The starting design was an 89-residue minibinder that laid its first and third helices against a largely helical face of an MPN domain-containing protein from Gammaproteobacteria. All structures and binding outcomes described here were computed, and none was measured.

Target sequence: MSIKCWPASERPRERLLKQGAAALSDAELLAIFLRTGSARASAIEMARTMIGEFGSLFDLLNASQEQLLACHGMGDAKVAHLMAALEMGRRYVGHQLQQHHQLNEPALVKQYFSQQLRHEPREVFAAMFLDSQLRLIQFEKIFYGSITQCSVHIREIMRLALTHRAVNLIVAHNHPDAPAQPSPADRQLTLQLMQACQLLDIRLVDHVIVGQDMVLSFAEQGYMPV

Starting binder sequence: DAALRQADRDSQKAIILGMGAYQAAFAGDDDLANELLGQFFGHTDVLLDWLAELAKSQPPRAKAVLEIVHELLRRIRKKLAEVARRMNQ

Predicted complex (target, then binder):
């Protein structure tokens, strides 16, 4: 029996259009992007299973292409559709950050860095250059791959901060396939960067690490140098 | 270009000296801080003038980069002059 035989009030797409997105569960929202089920499960049943496997909708939305393809019933078309939607979401958040949001809320900062860095296959170091009111001037992915000289990184970050006329800075990097726990090198870089920022009267607000397990903020953990 | 690569090396040396001096001063190691401050000011006395002259002969993109580096080092010099003055009080 096709889904067309179901009452309209039970279909997630129809519920969204009549009652608004806030009325839908996470599984109902995901089911809309899955569009159809599989031979053994409806789209809503698949959505519930996937959310359960990943632990939350948030963790699912941060999953890699490979992890999504490993789910039962998830072929190239469904994975591509979901990844495109996630990319549109990333662009929307990036636009909002550039327009007028003050970045005084760690959750938004952590979410944006996670979206930008979580699926990078190599280490990427990025920065948000901020004005005096903590509004985003510019986001940049600055360094890629293994990095062996902190002074080269510090010099380039300092030059970019002056170029953008930043007075506040938030930095981040990812640990591909590794936990977010800071390494001794991460702690040393953060200390050196804070001292460099102090030389320029710039405040280093936070260092965020996007790991396989979580998104860690130095500021929230009390790891920022004093 | 050899001149631009030399500017990069010399500016990196200046930044290393300046950060080292700041770190030593912060740690209360006044002997090391004074040694590194002396090296920093000696190095940047020559470097700032050279960067300014080099920038005059460069295409617009390279000139803009050299001017930003010059301003960066000038700001570091100002901050470290304040640090040096406080250490000698």

On helix 1, the binder's Asp8, Gln12 and Ile15 gathered around target Arg155, Met19 lay against target Ile154, Gln192 and Ala196, and Tyr22 met target Gln198 and Leu199. On helix 3, Leu72, Arg75, Ile76 and Leu80 covered a nonpolar patch formed by target Met158, Leu162, Leu199 and Leu200, while Lys79 paired with target Asp201. Each trial made one or two swaps in the baseline, the best binder up to that point.

## Trial 1: Position 65

Alanine in place of Val65 was predicted to leave binding about the same. Valine had only grazed target Arg159 from helix 3, and alanine made no lasting contact, so there was probably little to lose. The starting design remained the baseline.

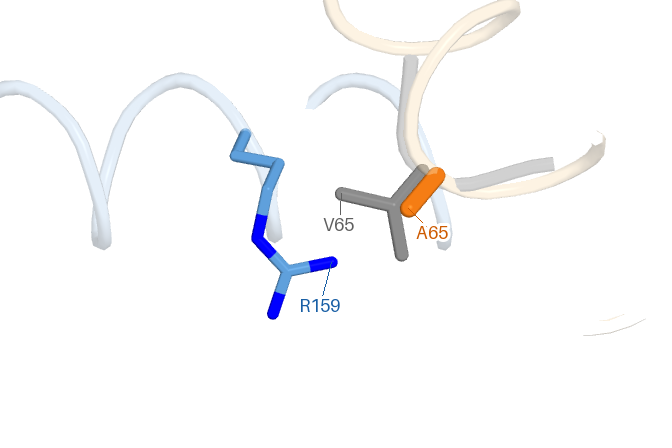
Alanine in place of Val65 near target Arg159, with the old side chain gray, the new one orange and the target blue. In every panel, a dashed line is a polar contact in that particular model; only those that persist from model to model count as bonds in the text.

## Trial 2: Position 79

With glutamine in place of Lys79, the binder was expected to hold the target far more loosely. Lysine had rested on target Leu199 and formed a salt bridge with Asp201, which neutral glutamine could not reproduce. The variant had no reliable pose and was dropped.

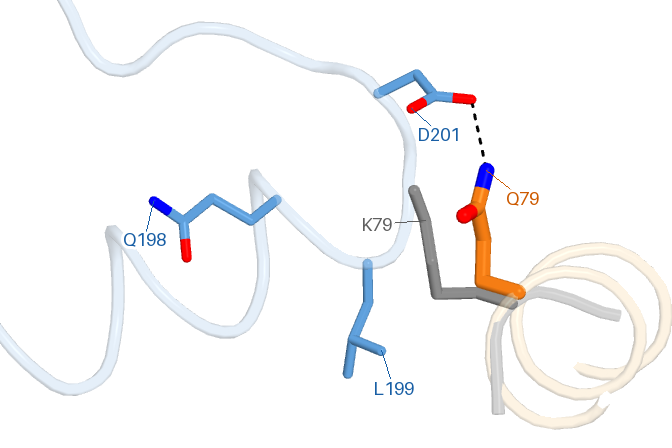
Glutamine in place of Lys79, with target Gln198, Leu199 and Asp201.

## Trial 3: Position 79

Predicted affinity with tryptophan in place of Lys79 fell sharply. No dependable complex emerged, but the result suggested that a large nonpolar ring near target Leu199 could not make up for the lost charge. Lysine stayed.

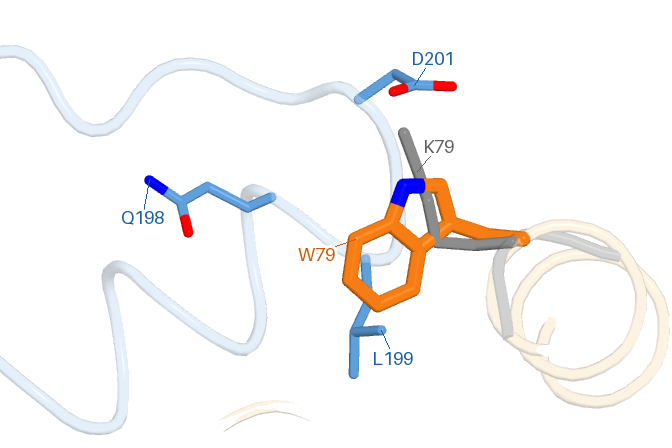
Tryptophan in place of Lys79, laid onto the baseline pose beside target Gln198, Leu199 and Asp201.

## Trial 4: Position 71

The variant with proline in place of Glu71 had far weaker modelled binding than the baseline. Glutamate had scarcely reached target Leu162, so the likelier cause was disruption of helix 3, since proline lacks the backbone hydrogen that helical bonding requires. The variant could not be placed with confidence and was set aside.

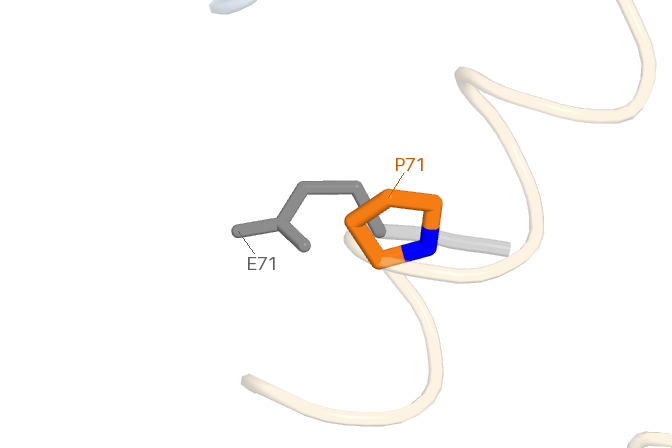
Proline in place of Glu71, with no target residue near enough to draw.

## Trial 5: Position 22

In the computational screen, threonine in place of Tyr22 greatly weakened binding. Tyrosine had lain against target Gln198 and Leu199 and hydrogen-bonded to the former. The new pose was uncertain, but threonine was probably too short for either role, and tyrosine was kept.

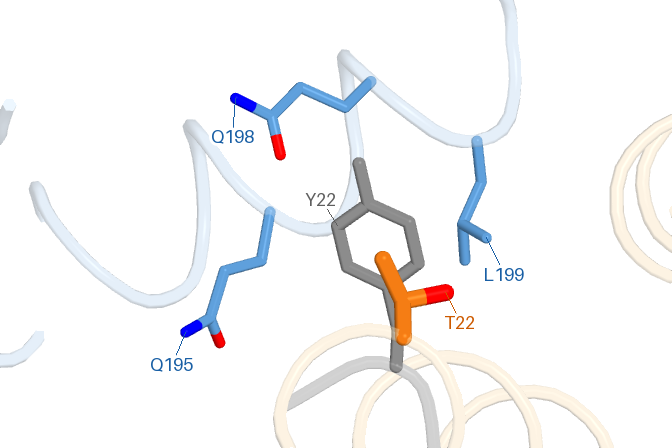
Threonine in place of Tyr22, with target Gln195, Gln198 and Leu199.

## Trial 6: Positions 15 and 75

Given leucine in place of Ile15 and glutamine in place of Arg75, the binder was predicted to bind more loosely. Leucine preserved the packing against target Arg155. Glutamine only brushed target Leu162, where arginine had packed, and binder Ile76 lost its contact with target Met158. Looser packing along helix 3 was a plausible cause, though neither swap was tested alone. Both were dropped.

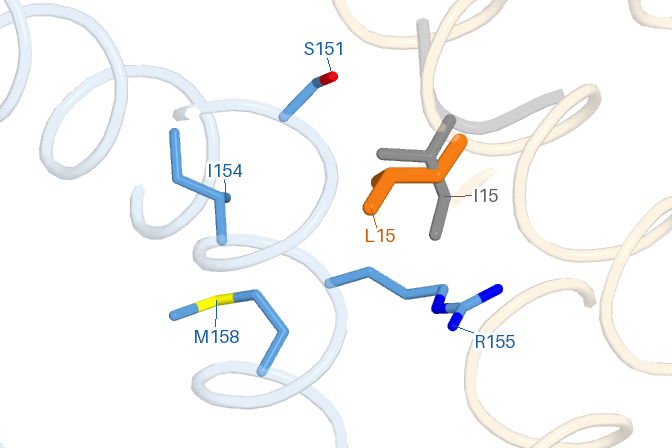
Leucine in place of Ile15, with target Ser151, Ile154, Arg155 and Met158.

## Trial 7: Positions 75 and 80

Computed affinity with threonine in place of Arg75 and tyrosine in place of Leu80 was much reduced. The original side chains had rested on target Leu162 and Leu199, respectively. Shortening one and enlarging the other may have spoiled the fit, but there was no trustworthy pose to inspect. The baseline stood.

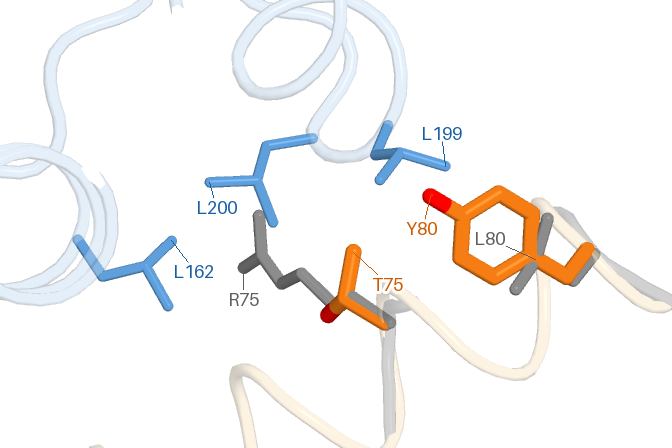
Threonine in place of Arg75 and tyrosine in place of Leu80, laid onto the baseline pose beside target Leu162, Leu199 and Leu200.

## Trial 8: Position 75

Glutamate in place of Arg75 gave far weaker predicted binding than the baseline. With no settled pose, the cause could only be inferred: glutamate offered less reach toward target Leu162 and brought negative charge to the region of target Asp201. Arginine was retained.

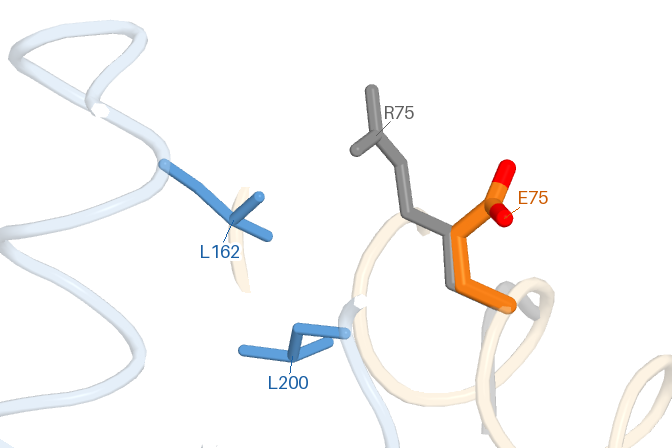
Glutamate in place of Arg75, laid onto the baseline pose beside target Leu162 and Leu200.

## Trial 9: Position 79

Threonine in place of Lys79 was predicted to weaken binding severely. Short and neutral, it presumably could neither stretch across target Leu199 nor pair with Asp201. The variant found no convincing pose and was discarded.

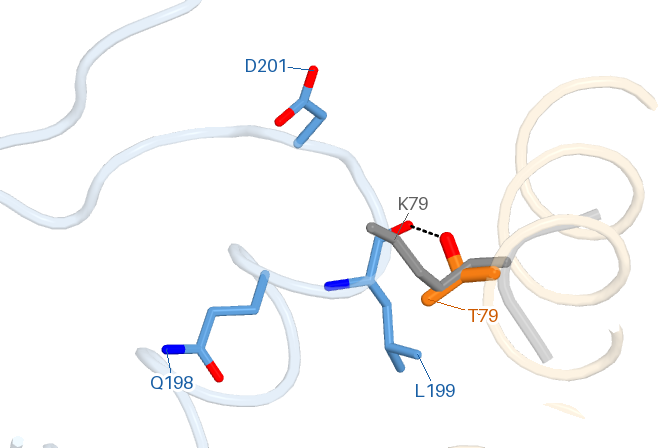
Threonine in place of Lys79, with target Gln198, Leu199 and Asp201.

## Trial 10: Position 79

With tyrosine in place of Lys79, the modelled binder held the target far more loosely. Its pose was unresolved, and lysine stayed. The replacements at this position varied widely in size but all lacked positive charge, which pointed to the salt bridge with target Asp201 as the shared loss.

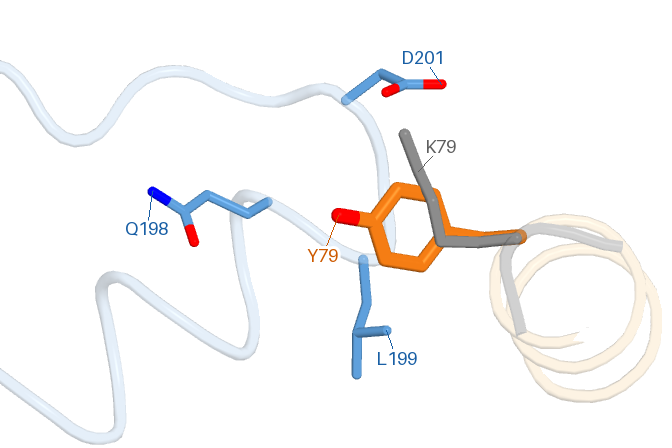
Tyrosine in place of Lys79, laid onto the baseline pose beside target Gln198, Leu199 and Asp201.

## Trial 11: Positions 22 and 71

Expected affinity with phenylalanine in place of Tyr22 and arginine in place of Glu71 dropped steeply. Phenylalanine lacked a hydroxyl to bond with target Gln198, while arginine reversed a charge near target Leu162. Either could have been responsible, and no reliable complex was obtained. Neither was carried forward.

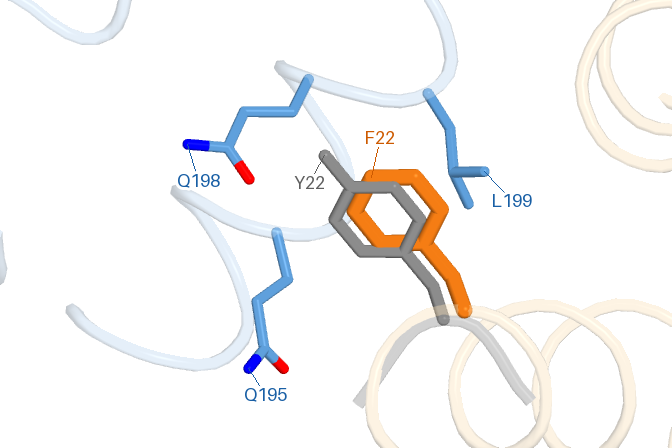
Phenylalanine in place of Tyr22, with target Gln195, Gln198 and Leu199.

## Trial 12: Positions 26 and 65

The variant with leucine in place of Phe26 and serine in place of Val65 had stronger predicted binding than the baseline. On helix 1, position 26 traded a glancing contact with target Val226 for one with Gln195. Serine hydrogen-bonded to target Arg159, which valine had merely skimmed. That bond may have helped, although the two effects were not separated. This variant became the baseline.

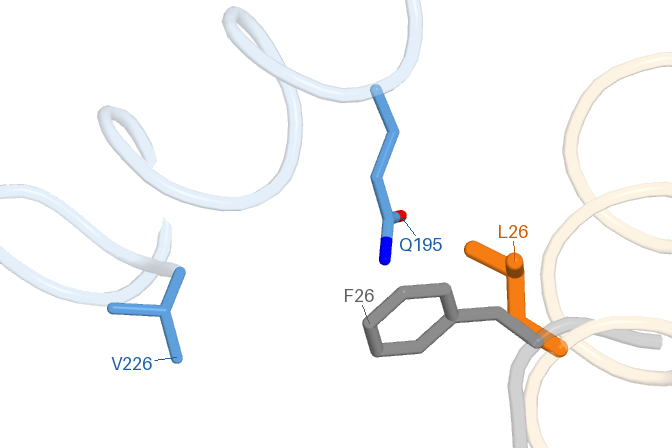
Leucine in place of Phe26, with target Gln195 and Val226.

## Trial 13: Position 72

In the computational screen, isoleucine in place of Leu72 strengthened binding. The side chain still met target Met158 and Leu162 but exchanged Leu200 for Arg159, and binder Ile68 and Glu71 settled against target Leu162. Branching nearer the backbone may have suited this patch enough to offset the losses: hydrogen bonds from Gln12 to target Ser151 and from Ser65 to target Arg159, and the packing of Val69 against that arginine. The swap joined the baseline.

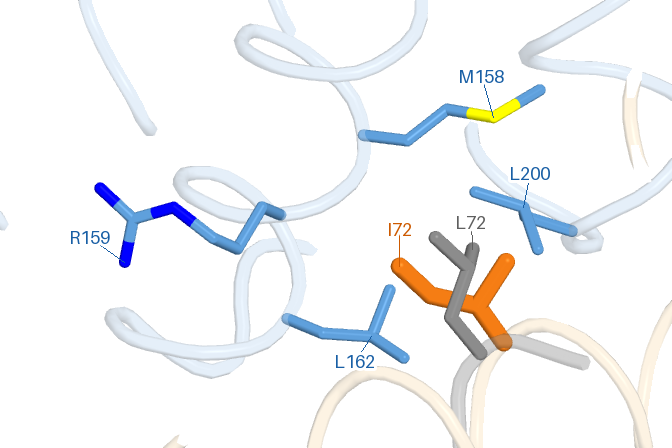
Isoleucine in place of Leu72, with target Met158, Arg159, Leu162 and Leu200.

## Trial 14: Positions 18 and 68

Given serine in place of Gly18 and valine in place of Ile68, the binder was expected to bind less tightly. Serine, like glycine, hardly reached target Leu199. Valine, one carbon smaller than isoleucine, kept target Arg159 but lost Leu162, and binder Met19 slipped off target Leu199. Reduced nonpolar contact may have explained the pair's result, and both swaps were dropped.

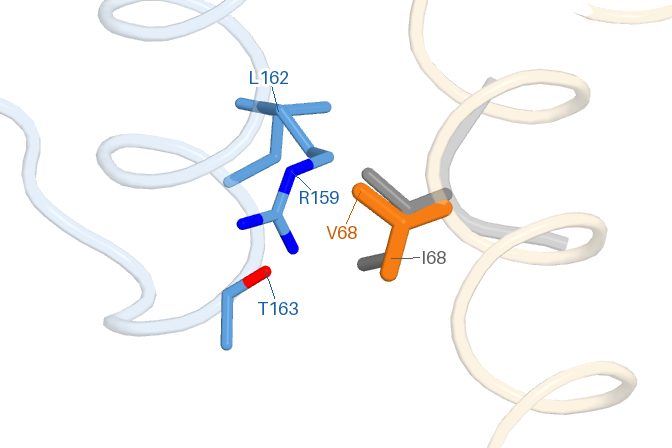
Valine in place of Ile68, with target Arg159, Leu162 and Thr163.

## Trial 15: Positions 19 and 68

Predicted affinity with tryptophan in place of Met19 and arginine in place of Ile68 was far lower. Methionine had fitted against target Ala196 and Leu199, and isoleucine against target Arg159 and Leu162. No clear pose emerged, but the ring may have crowded the first site, or the added charge repelled Arg159 at the second. The baseline was unchanged.

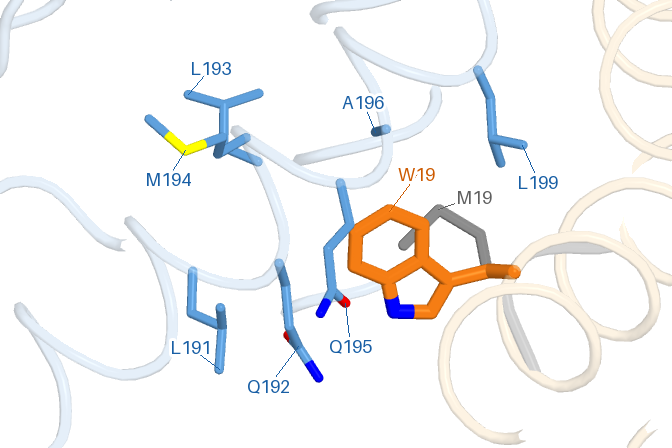
Tryptophan in place of Met19, laid onto the baseline pose near target Gln192, Gln195, Ala196 and Leu199.

## Trial 16: Position 69

Aspartate in place of Val69 gave stronger modelled binding than the baseline. Valine had made no steady contact, whereas aspartate formed salt bridges from helix 3 to both target Arg155 and Arg159, the likely source of the gain. On helix 1, Gln12 gained a hydrogen bond to the backbone of target Ser151, and Ile16 packed against the same residue. Binder Met19 moved from target Leu199 to Ile154, and Gln23 lost its hydrogen bond to target Gln195. The swap was kept.

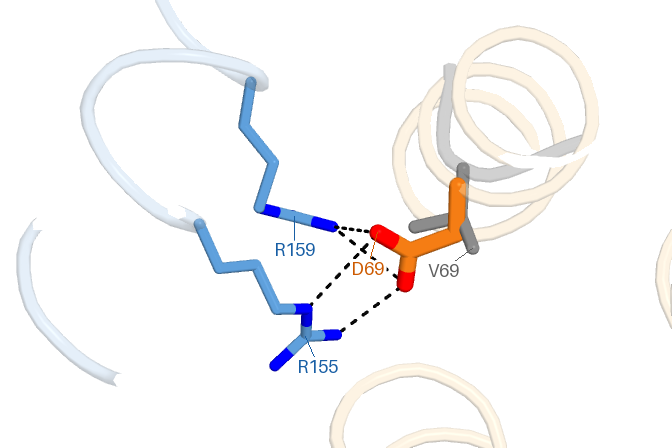
Aspartate in place of Val69, with target Arg155 and Arg159.

## The resulting design

The best design carried Leu26, Ser65, Asp69 and Ile72. Its predicted binding ranked far above that of the start, and its interface was modelled with confidence.

Final binder sequence: DAALRQADRDSQKAIILGMGAYQAALAGDDDLANELLGQFFGHTDVLLDWLAELAKSQPPRAKASLEIDHEILRRIRKKLAEVARRMNQ

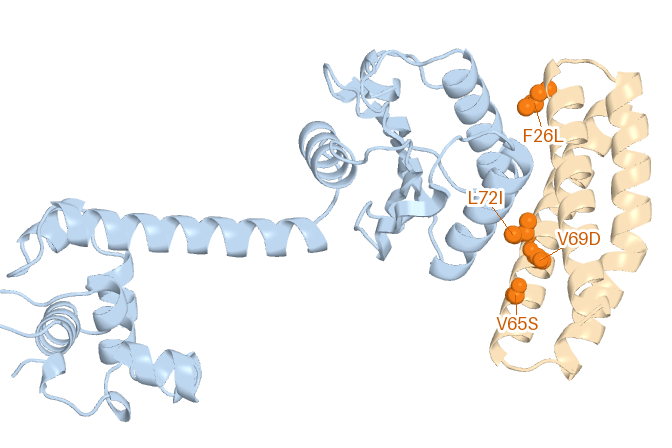
The final complex, with the target pale blue, the binder pale orange and the side chains that differ from the start as orange spheres.

The predictions favored a nonpolar center flanked by complementary charges. In the center, binder Ile68 and Ile72 covered the area around target Leu162, while Tyr22, Ile76 and Leu80 surrounded target Leu199, and flexible Met19 fitted against target Ile154 and Ala196. On one flank, acidic Asp8 and Asp69 paired with target Arg155, and Asp69 and the small polar Ser65 engaged target Arg159. On the other, long basic side chains were preferred, with Arg75 reaching the backbone of target Leu200 and Lys79 pairing with target Asp201.

The predictions argued most clearly against removing the charge at binder position 79, reversing it at 75, trading the hydrogen-bonding ring at 22 for a short side chain, or putting proline within helix 3. More tentatively, because those swaps came in pairs, they disfavored bulky rings at 19 and 80 and a smaller or positively charged residue at 68.